# A nanobody against a NUDIX domain-containing protein from Niallia taxi

Target sequence: MNEVFGEKVTNSHYCYRKDVYAVTLLEGKVMTVLNSHGHYFLPGGGVEVGESNLDCLAREVLEETGYTLEKAKYIGNASNYFTSLKNNPIHNDGYFYLTSIGECVQNPMETEYCMEWVDVKKSLSLLIHSHHVWAVKKAALKNL

Starting nanobody, numbered sequentially along the chain: EVQLVESGGGLVQAGGSLRLSCVASGITLGRRQLAWYRQPPGNERDWVATIIRGITSYADSVKGRFTVSRDNAKNTLYLQMNSLEPEDTATYYCWDLSEQIWGQGTLVTVSS

Folding the sequences together gives this model.
């Protein structure tokens, strides 16, 4: 089932982006990344050519948090329609995985991002994208 | 069909060395996240080592003795095991995160 968030403006040409995201839950918290603009996201990003979803997920989590993955379980697909800071209409087609992290093997490669463990309830108001909030709710229900 | 096939196990004396191989078919190992696990007799599988892109990580019990590597030309993951001890006796499995599959395992027996 494909959930849709945001409001799709009629006659706009949306830039499509397939993204994968990790929902990592531990002791009532969810792993997030905070960018330099104060925005909270689930770890993840765009799938590259020749990359499977889980290859992308492992790469993005490694790059953004420095952790490896132990497990990943697909929990759903959700889209978010929004306008970027550069005023571009974006269709973010997100694939979400319930994940367990392994070892921290490096510092994060992205200098703009800071990994944070955020209380699950607080994350629902902090996460900037509606489909990220949906994914955390879905994962927390499954974990509770 | 995606398969991982381990080989290189056997009987070795304490202090000896072995190199395990895990040959992949149906997938290209590339830079994907791969791992070695081991299952001692009568116990659960324990993590041994992980490789992702060019980065490696090891369980404390094997650091400095074991080395994970991959050869993309041969589509093969390796585990070089040095200074083996009887506690290293186990069936060794390779694991691919992307397909979430295991190999069949290869038995390593370390005698004192």

All structures and binding outcomes here are computed predictions, and none has been measured.

## The binder's loops and the target's helix

What does p.Thr50Ser, in the binder's CDR2, do to the starting design? The variant ranks far worse. Thr50 only grazes the target's Thr68, and serine makes no lasting contact. So faint a contact does not explain the drop, though the missing methyl group might help shape the loop.

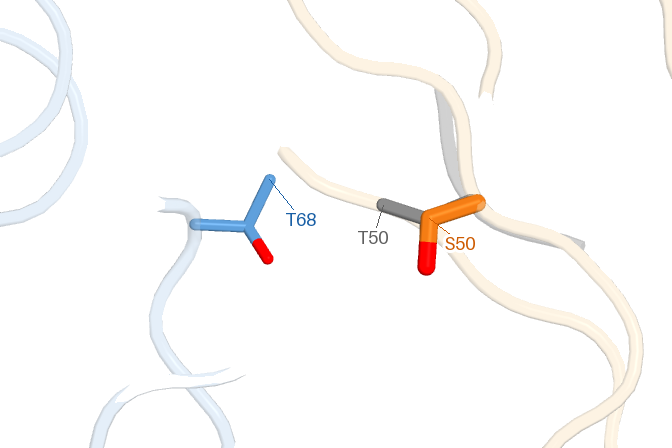
The binder's p.Thr50Ser beside the target's Thr68, with the old side chain gray, the new one orange and target residues blue. Dashes in these pictures mark polar contacts in a single prediction; the discussion ignores those that don't recur across predictions.

How does p.Ser57Glu + p.Leu97Ile, spanning CDR2 and CDR3, fare? Predicted binding is greatly reduced. In the template (the best design so far, here the starting one), Ser57 rests against the target's Val105 and Leu97 against its Leu69. The variant has no reliable pose, and either the new charge or isoleucine's different branching could be responsible.

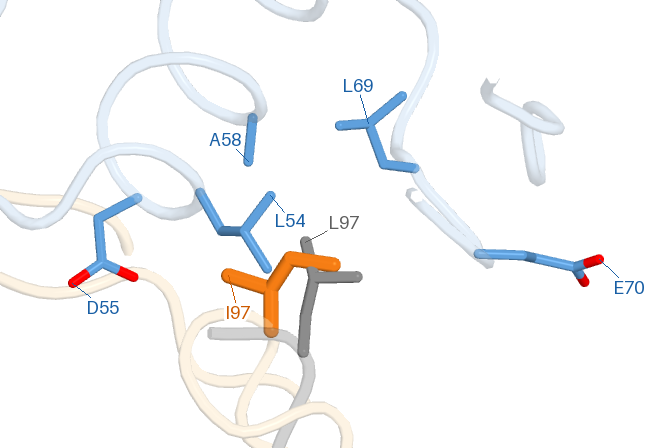
The p.Leu97Ile substitution with the target's Leu54, Asp55, Ala58, Leu69 and Glu70.

What about p.Arg32Tyr + p.Ser98Ala, in CDR1 and CDR3? It comes out behind in the prediction. Arg32 hardly reaches the target's Asp55, whereas Tyr32 makes a backbone hydrogen bond with it and lies against both Asp55 and Arg59. Alanine, lacking a hydroxyl, gives up Ser98's hydrogen bonds to the target's Ser52 and Asp55, and the binder's Arg53 leaves the target's Arg59. The lost bonds may outweigh the new contacts.

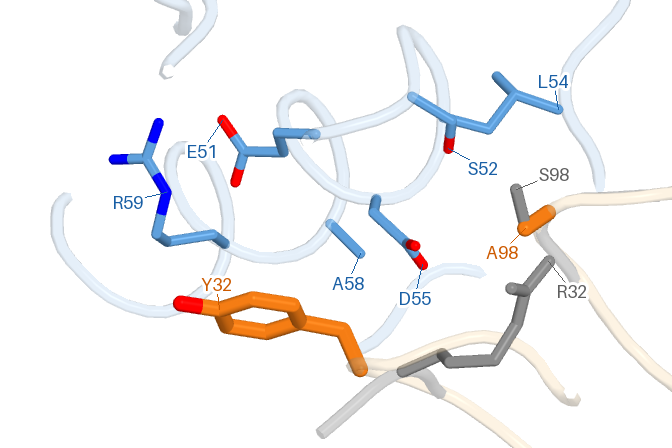
The p.Arg32Tyr + p.Ser98Ala pair with the target's Ser52, Leu54, Asp55 and Arg59.

Where does p.Ser98Gly + p.Gln100Glu, both in CDR3, rank? Far below the template, and without a dependable pose. Glycine removes the serine hydroxyl, while glutamate replaces a glutamine that touches the target's Leu54 and hydrogen-bonds to its Ala72 backbone. Glutamate's side chain normally cannot donate a hydrogen bond, so either substitution could cost a polar anchor.

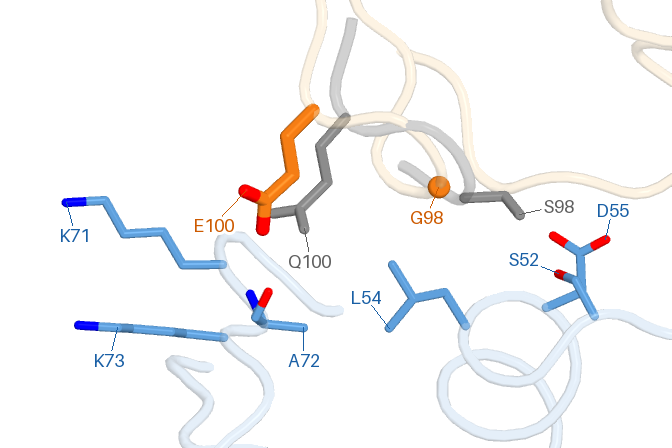
The p.Ser98Gly + p.Gln100Glu pair with the target's Ser52, Leu54, Asp55 and Ala72.

## Where the target's helix meets its strand

What happens with p.Leu97Phe alone, in CDR3? It is expected to enhance affinity, and the variant becomes the template. Leucine contacts the target's Leu69, but the ring spans Leu54 and Ala58 on the helix and Leu69, Glu70 and Ala72 on the strand. It appears to fill a largely hydrophobic hollow that leucine only partly occupies.

Nearby binder residues adjust too. Trp95 settles against the target's Glu70, Gln100 bonds to the Glu70 backbone, and Ser98 trades its bond to Ser52 for a backbone hydrogen bond with Asp55.

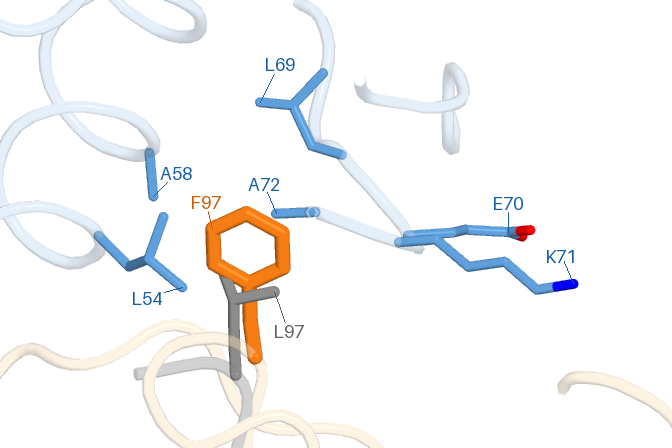
The p.Leu97Phe substitution among the target's Leu54, Ala58, Leu69, Glu70 and Ala72.

How does p.Gln33Lys + p.Ile52Tyr + p.Ser98Arg, with a substitution in each CDR, compare? It falls far behind in the prediction, with no trustworthy pose. In the template, Gln33 touches the target's Thr68 and bonds to its Leu69 backbone, Ile52 sits on Ala58 and Leu62, and Ser98 bonds to Asp55. Larger side chains may crowd these sites, but their effects cannot be separated.

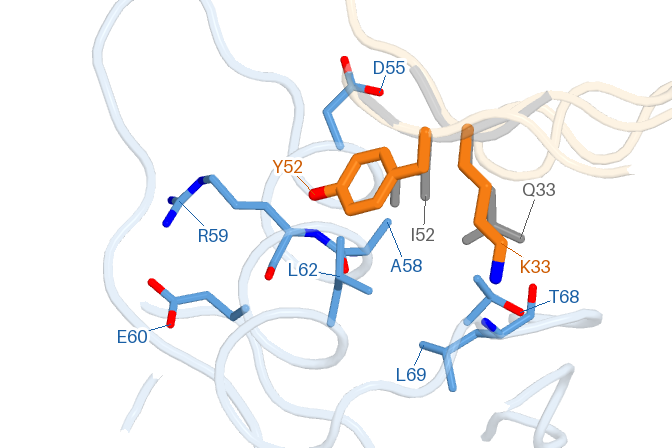
The p.Gln33Lys + p.Ile52Tyr substitutions, laid onto the template's pose, near the target's Ala58, Leu62, Thr68 and Leu69.

What follows from p.Arg32Ile + p.Ile55Tyr, in CDR1 and CDR2? Predicted binding is reduced. In this template Arg32 forms a salt bridge with the target's Asp55, which isoleucine replaces with packing against Asp55, Ala58 and Arg59. Ile55 lies on the target's Val105 and Gln106, while tyrosine bonds to Gln106 and reaches Met109.

Elsewhere, the binder's Arg53 gains a salt bridge with the target's Glu63, Ile52 moves off Ala58 and onto Thr68, and Ser98 loses its backbone bond with Asp55. The weakened hold on Asp55 is one plausible cause.

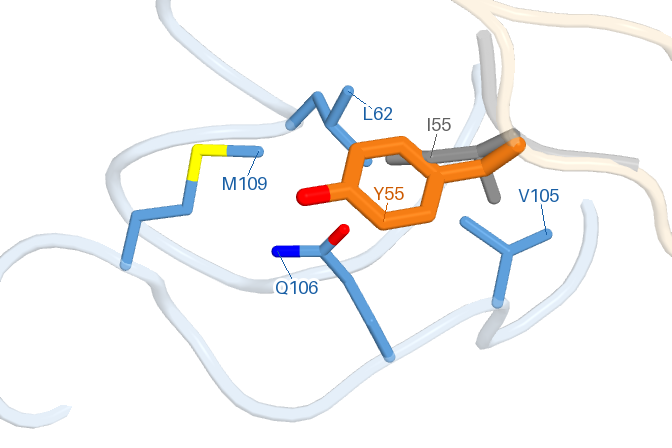
The p.Ile55Tyr substitution with the target's Val105, Gln106 and Met109.

And p.Arg53Tyr + p.Trp95His, in CDR2 and CDR3? This variant ranks better and takes over as the template. Arg53 holds a positive charge close to the target's Arg59, and tyrosine keeps the contact without the like charge. His95 only brushes the target's Glu70, where tryptophan packed. Relief of repulsion is the likelier benefit, although neither substitution is tested alone.

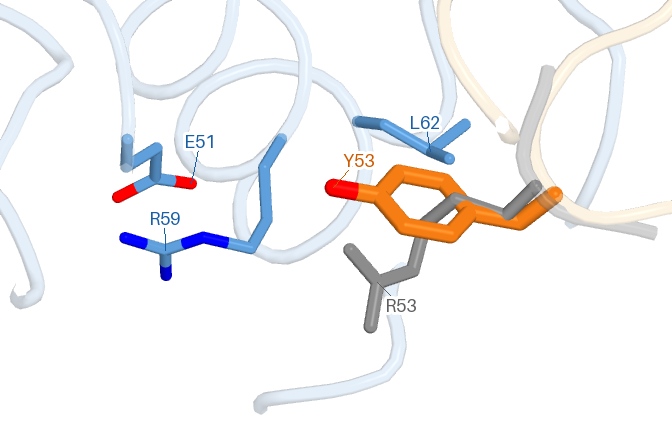
The p.Arg53Tyr substitution with the target's Glu51, Arg59 and Leu62.

## CDR1, CDR2 and the edges of the interface

What is the effect of p.Gly30Ser in CDR1? Predicted binding is essentially unchanged, and the template stays. Neither residue makes a persistent contact with the target, which probably explains why a small side chain is tolerated.

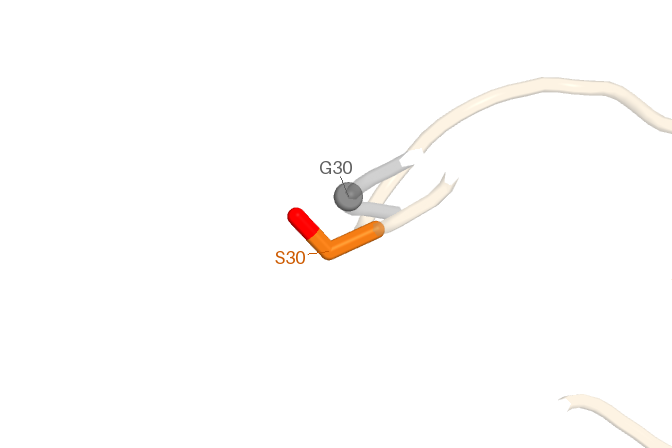
The p.Gly30Ser substitution, with no target residue close enough to be drawn.

How does p.Thr50Ser behave on the current template? It again ranks far worse, this time with no reliable pose. Threonine still barely meets the target's Thr68, so the contacts offer little explanation. The repeated result suggests a structural role for its branched side chain.

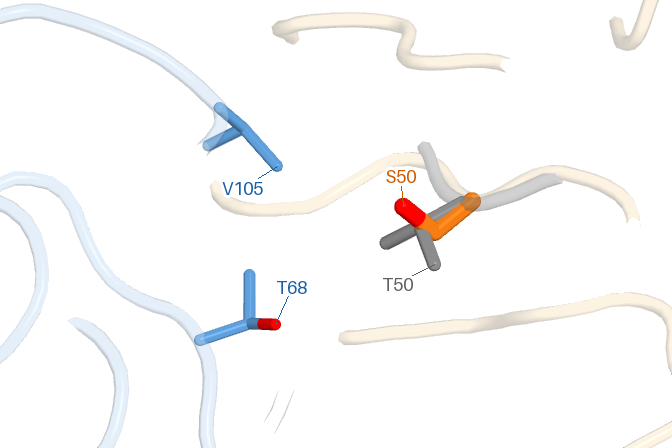
The p.Thr50Ser substitution, laid onto the template's pose, near the target's Thr68 and Val105.

What comes of p.Tyr53Ile + p.Ile55Val, both in CDR2? It is expected to reduce affinity greatly. Ile53 only skims the target's Arg59, Leu62 and Glu63, while Val55 keeps the Val105 contact and adds Gln106. The binder shifts as a whole, and its Gln100 loses both the packing on the target's Lys71 and the backbone bonds to Glu70 and Ala72. That distant loss may matter most, but which substitution triggers it is unclear.

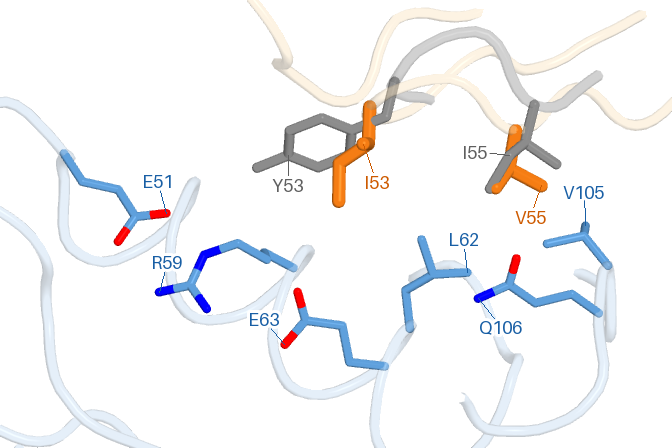
The p.Tyr53Ile + p.Ile55Val pair with the target's Arg59, Leu62, Glu63, Val105 and Gln106.

Where does p.Gln33Met + p.Ser57Ile + p.Gln100Tyr, spread over the CDRs, land? Far behind in the prediction, with its pose uncertain. It removes both glutamine amides that bond to the backbone of the target's strand, at Leu69, Glu70 and Ala72. It also adds bulk beside the target's Val105, and any of these changes could contribute.

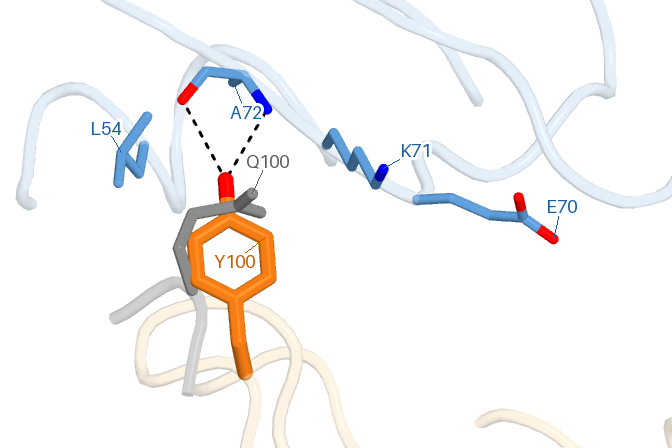
The p.Gln100Tyr substitution with the target's Leu54, Glu70, Lys71 and Ala72.

## CDR3 and the loop around the target's Val105

What does p.Ile55Thr + p.Phe97Ser, in CDR2 and CDR3, bring? The variant ranks far worse and yields no convincing pose. Threonine puts a hydroxyl where Ile55 met the target's Val105, and serine is too small to cover the hollow between helix and strand. Lost hydrophobic packing is a reasonable inference at either site.

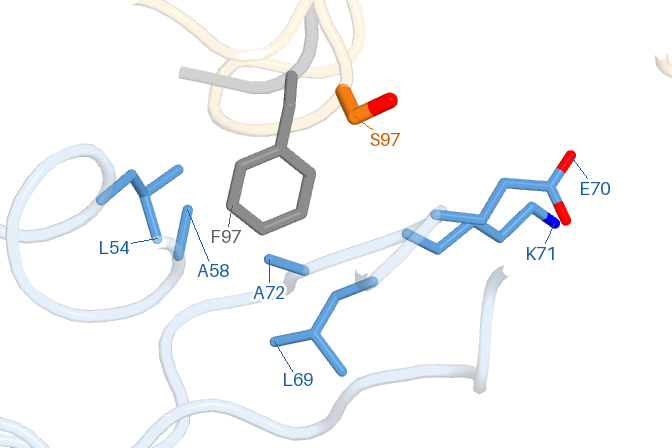
The p.Phe97Ser substitution, laid onto the template's pose, among the target's Leu54, Ala58, Leu69 and Ala72.

How about p.Ser57Phe + p.Phe97Glu, in the same two loops? Predicted binding drops sharply, and again no pose is dependable. A ring replaces the small serine next to the target's Val105, while a carboxylate takes Phe97's place among nonpolar residues and near the target's Glu70. Both crowding and a poorly accommodated charge are possible.

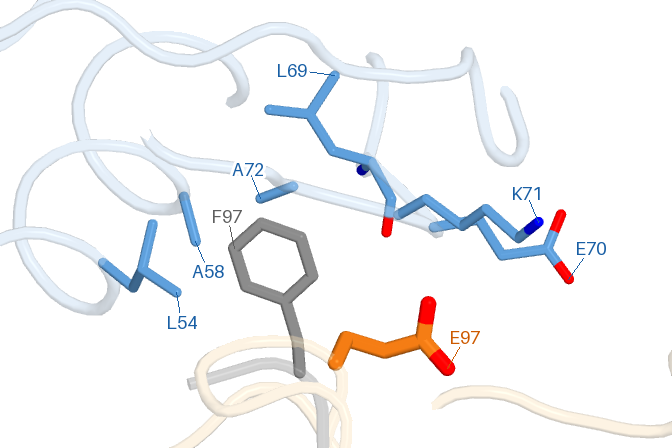
The p.Phe97Glu substitution, laid onto the template's pose, among the target's Leu54, Ala58, Leu69 and Glu70.

What does p.Ser98Ile do by itself in CDR3? It comes out far behind in the prediction. Isoleucine lies against the target's Leu54 and Asp55 but cannot reproduce serine's hydrogen bond to Asp55. This isolated substitution suggests that a small hydrogen-bonding side chain matters here, consistent with the earlier alanine, glycine and arginine variants.

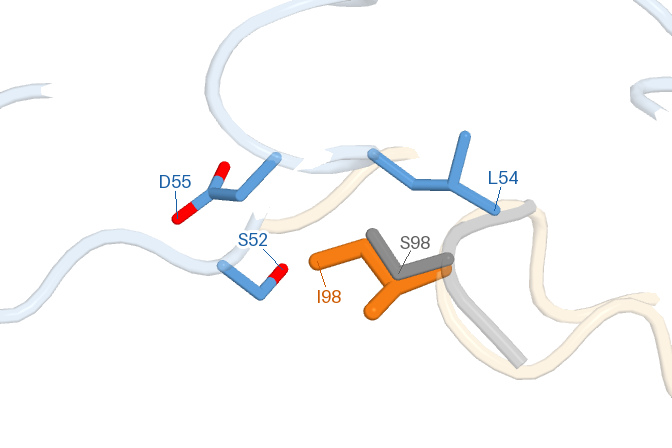
The p.Ser98Ile substitution with the target's Ser52, Leu54 and Asp55.

## Positions facing the target's Arg59, Glu70 and Val105

How does p.Tyr53Ile + p.Ser57Gly + p.His95Trp, in CDR2 and CDR3, perform? Predicted binding is improved, making this the new template. Ile53 packs against the target's Arg59 as tyrosine did, Gly57 retains only a faint contact with Val105, and the restored Trp95 rests on Glu70 again. No single substitution can take the credit, but isoleucine at 53 is evidently workable in this setting despite the earlier shifted pose.

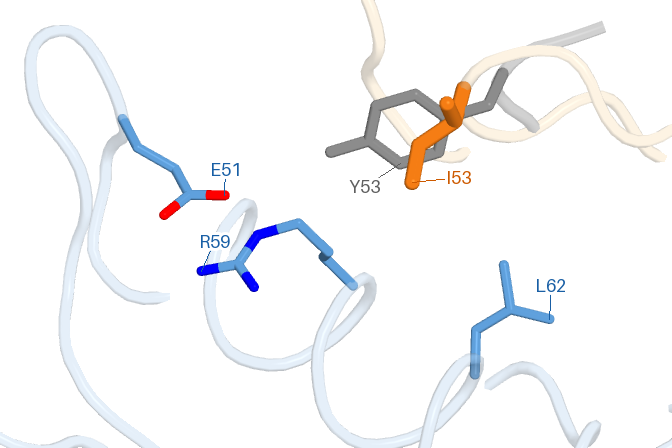
The p.Tyr53Ile substitution with the target's Glu51, Arg59 and Leu62.

What is the outcome of p.Arg32Tyr + p.Trp95Tyr, in CDR1 and CDR3? It ranks far worse. Tyr32 exchanges the salt bridge with the target's Asp55 for packing on Glu51, Asp55 and Arg59. Tyr95 stays against the target's Glu70 and adds a backbone bond to it.

The binder's Phe97 and Gln100 gain contacts with Lys71 and Leu54, respectively, but Ile52 leaves Ala58, Ile53 leaves Arg59, and Ser98 loses its backbone bond with Asp55. The looser grip on the target's helix may explain the result.

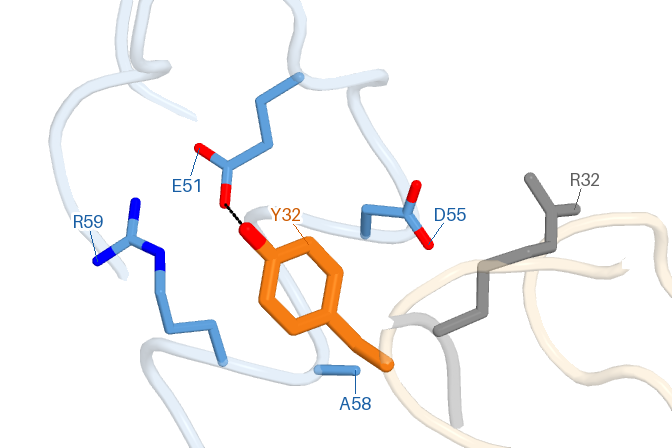
The p.Arg32Tyr substitution with the target's Glu51, Asp55, Ala58 and Arg59.

What about p.Gly57Glu alone, in CDR2? It is expected to reduce affinity substantially. Glutamate makes fuller contact with the target's Val105 than glycine does, but it brings a charge against a nonpolar side chain. Since the isoleucine and phenylalanine variants also fall behind, albeit with other substitutions, size may matter as well as charge.

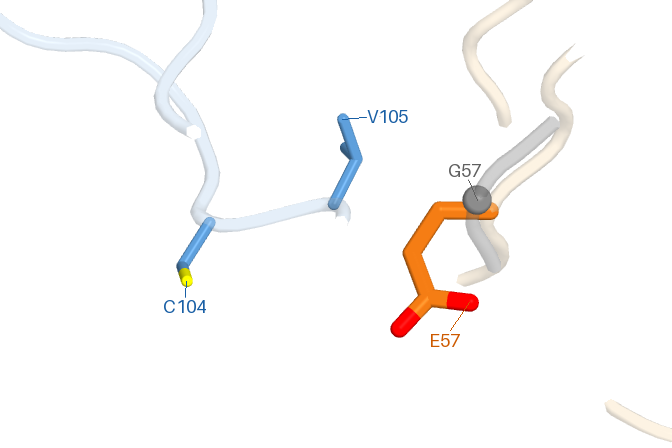
The p.Gly57Glu substitution with the target's Cys104 and Val105.

## The interface as a whole

The best design carries p.Arg53Ile + p.Ser57Gly + p.Leu97Phe relative to the start. It ranks far better than the starting nanobody, and its interface is predicted with confidence.

Final sequence: EVQLVESGGGLVQAGGSLRLSCVASGITLGRRQLAWYRQPPGNERDWVATIIIGITGYADSVKGRFTVSRDNAKNTLYLQMNSLEPEDTATYYCWDFSEQIWGQGTLVTVSS

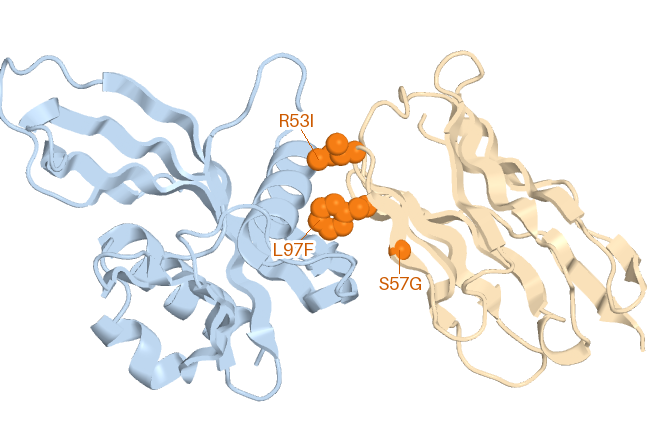
The final complex, with the target pale blue, the binder pale orange and the side chains that differ from the start as orange spheres.

The predictions favor a large hydrophobic ring at binder position 97, between the target's Leu54 and Ala58 and its strand from Leu69 to Ala72. Phe97 is the only gain traced to a single substitution. Around it they favor specific polar partners: Arg32 and Ser98 for the target's Asp55, and Gln33 and Gln100 for the strand's backbone. Of these, only Ser98 is tested alone.

In CDR2, the favored designs keep Ile52 on the target's Ala58 and Leu62, Ile55 on Val105 and Gln106, and an uncharged residue at 53 against Arg59. They also keep threonine at 50 and a small residue, glycine or serine, at 57. The target's Glu70 is met by the binder's Trp95 and framework Tyr37, and its Glu103 by framework Trp47.

The predictions argue against serine at binder position 50, bulk or negative charge at 57, small or charged residues at 97, and giving up hydrogen bonds or the salt bridge to the target's Asp55 for extra packing.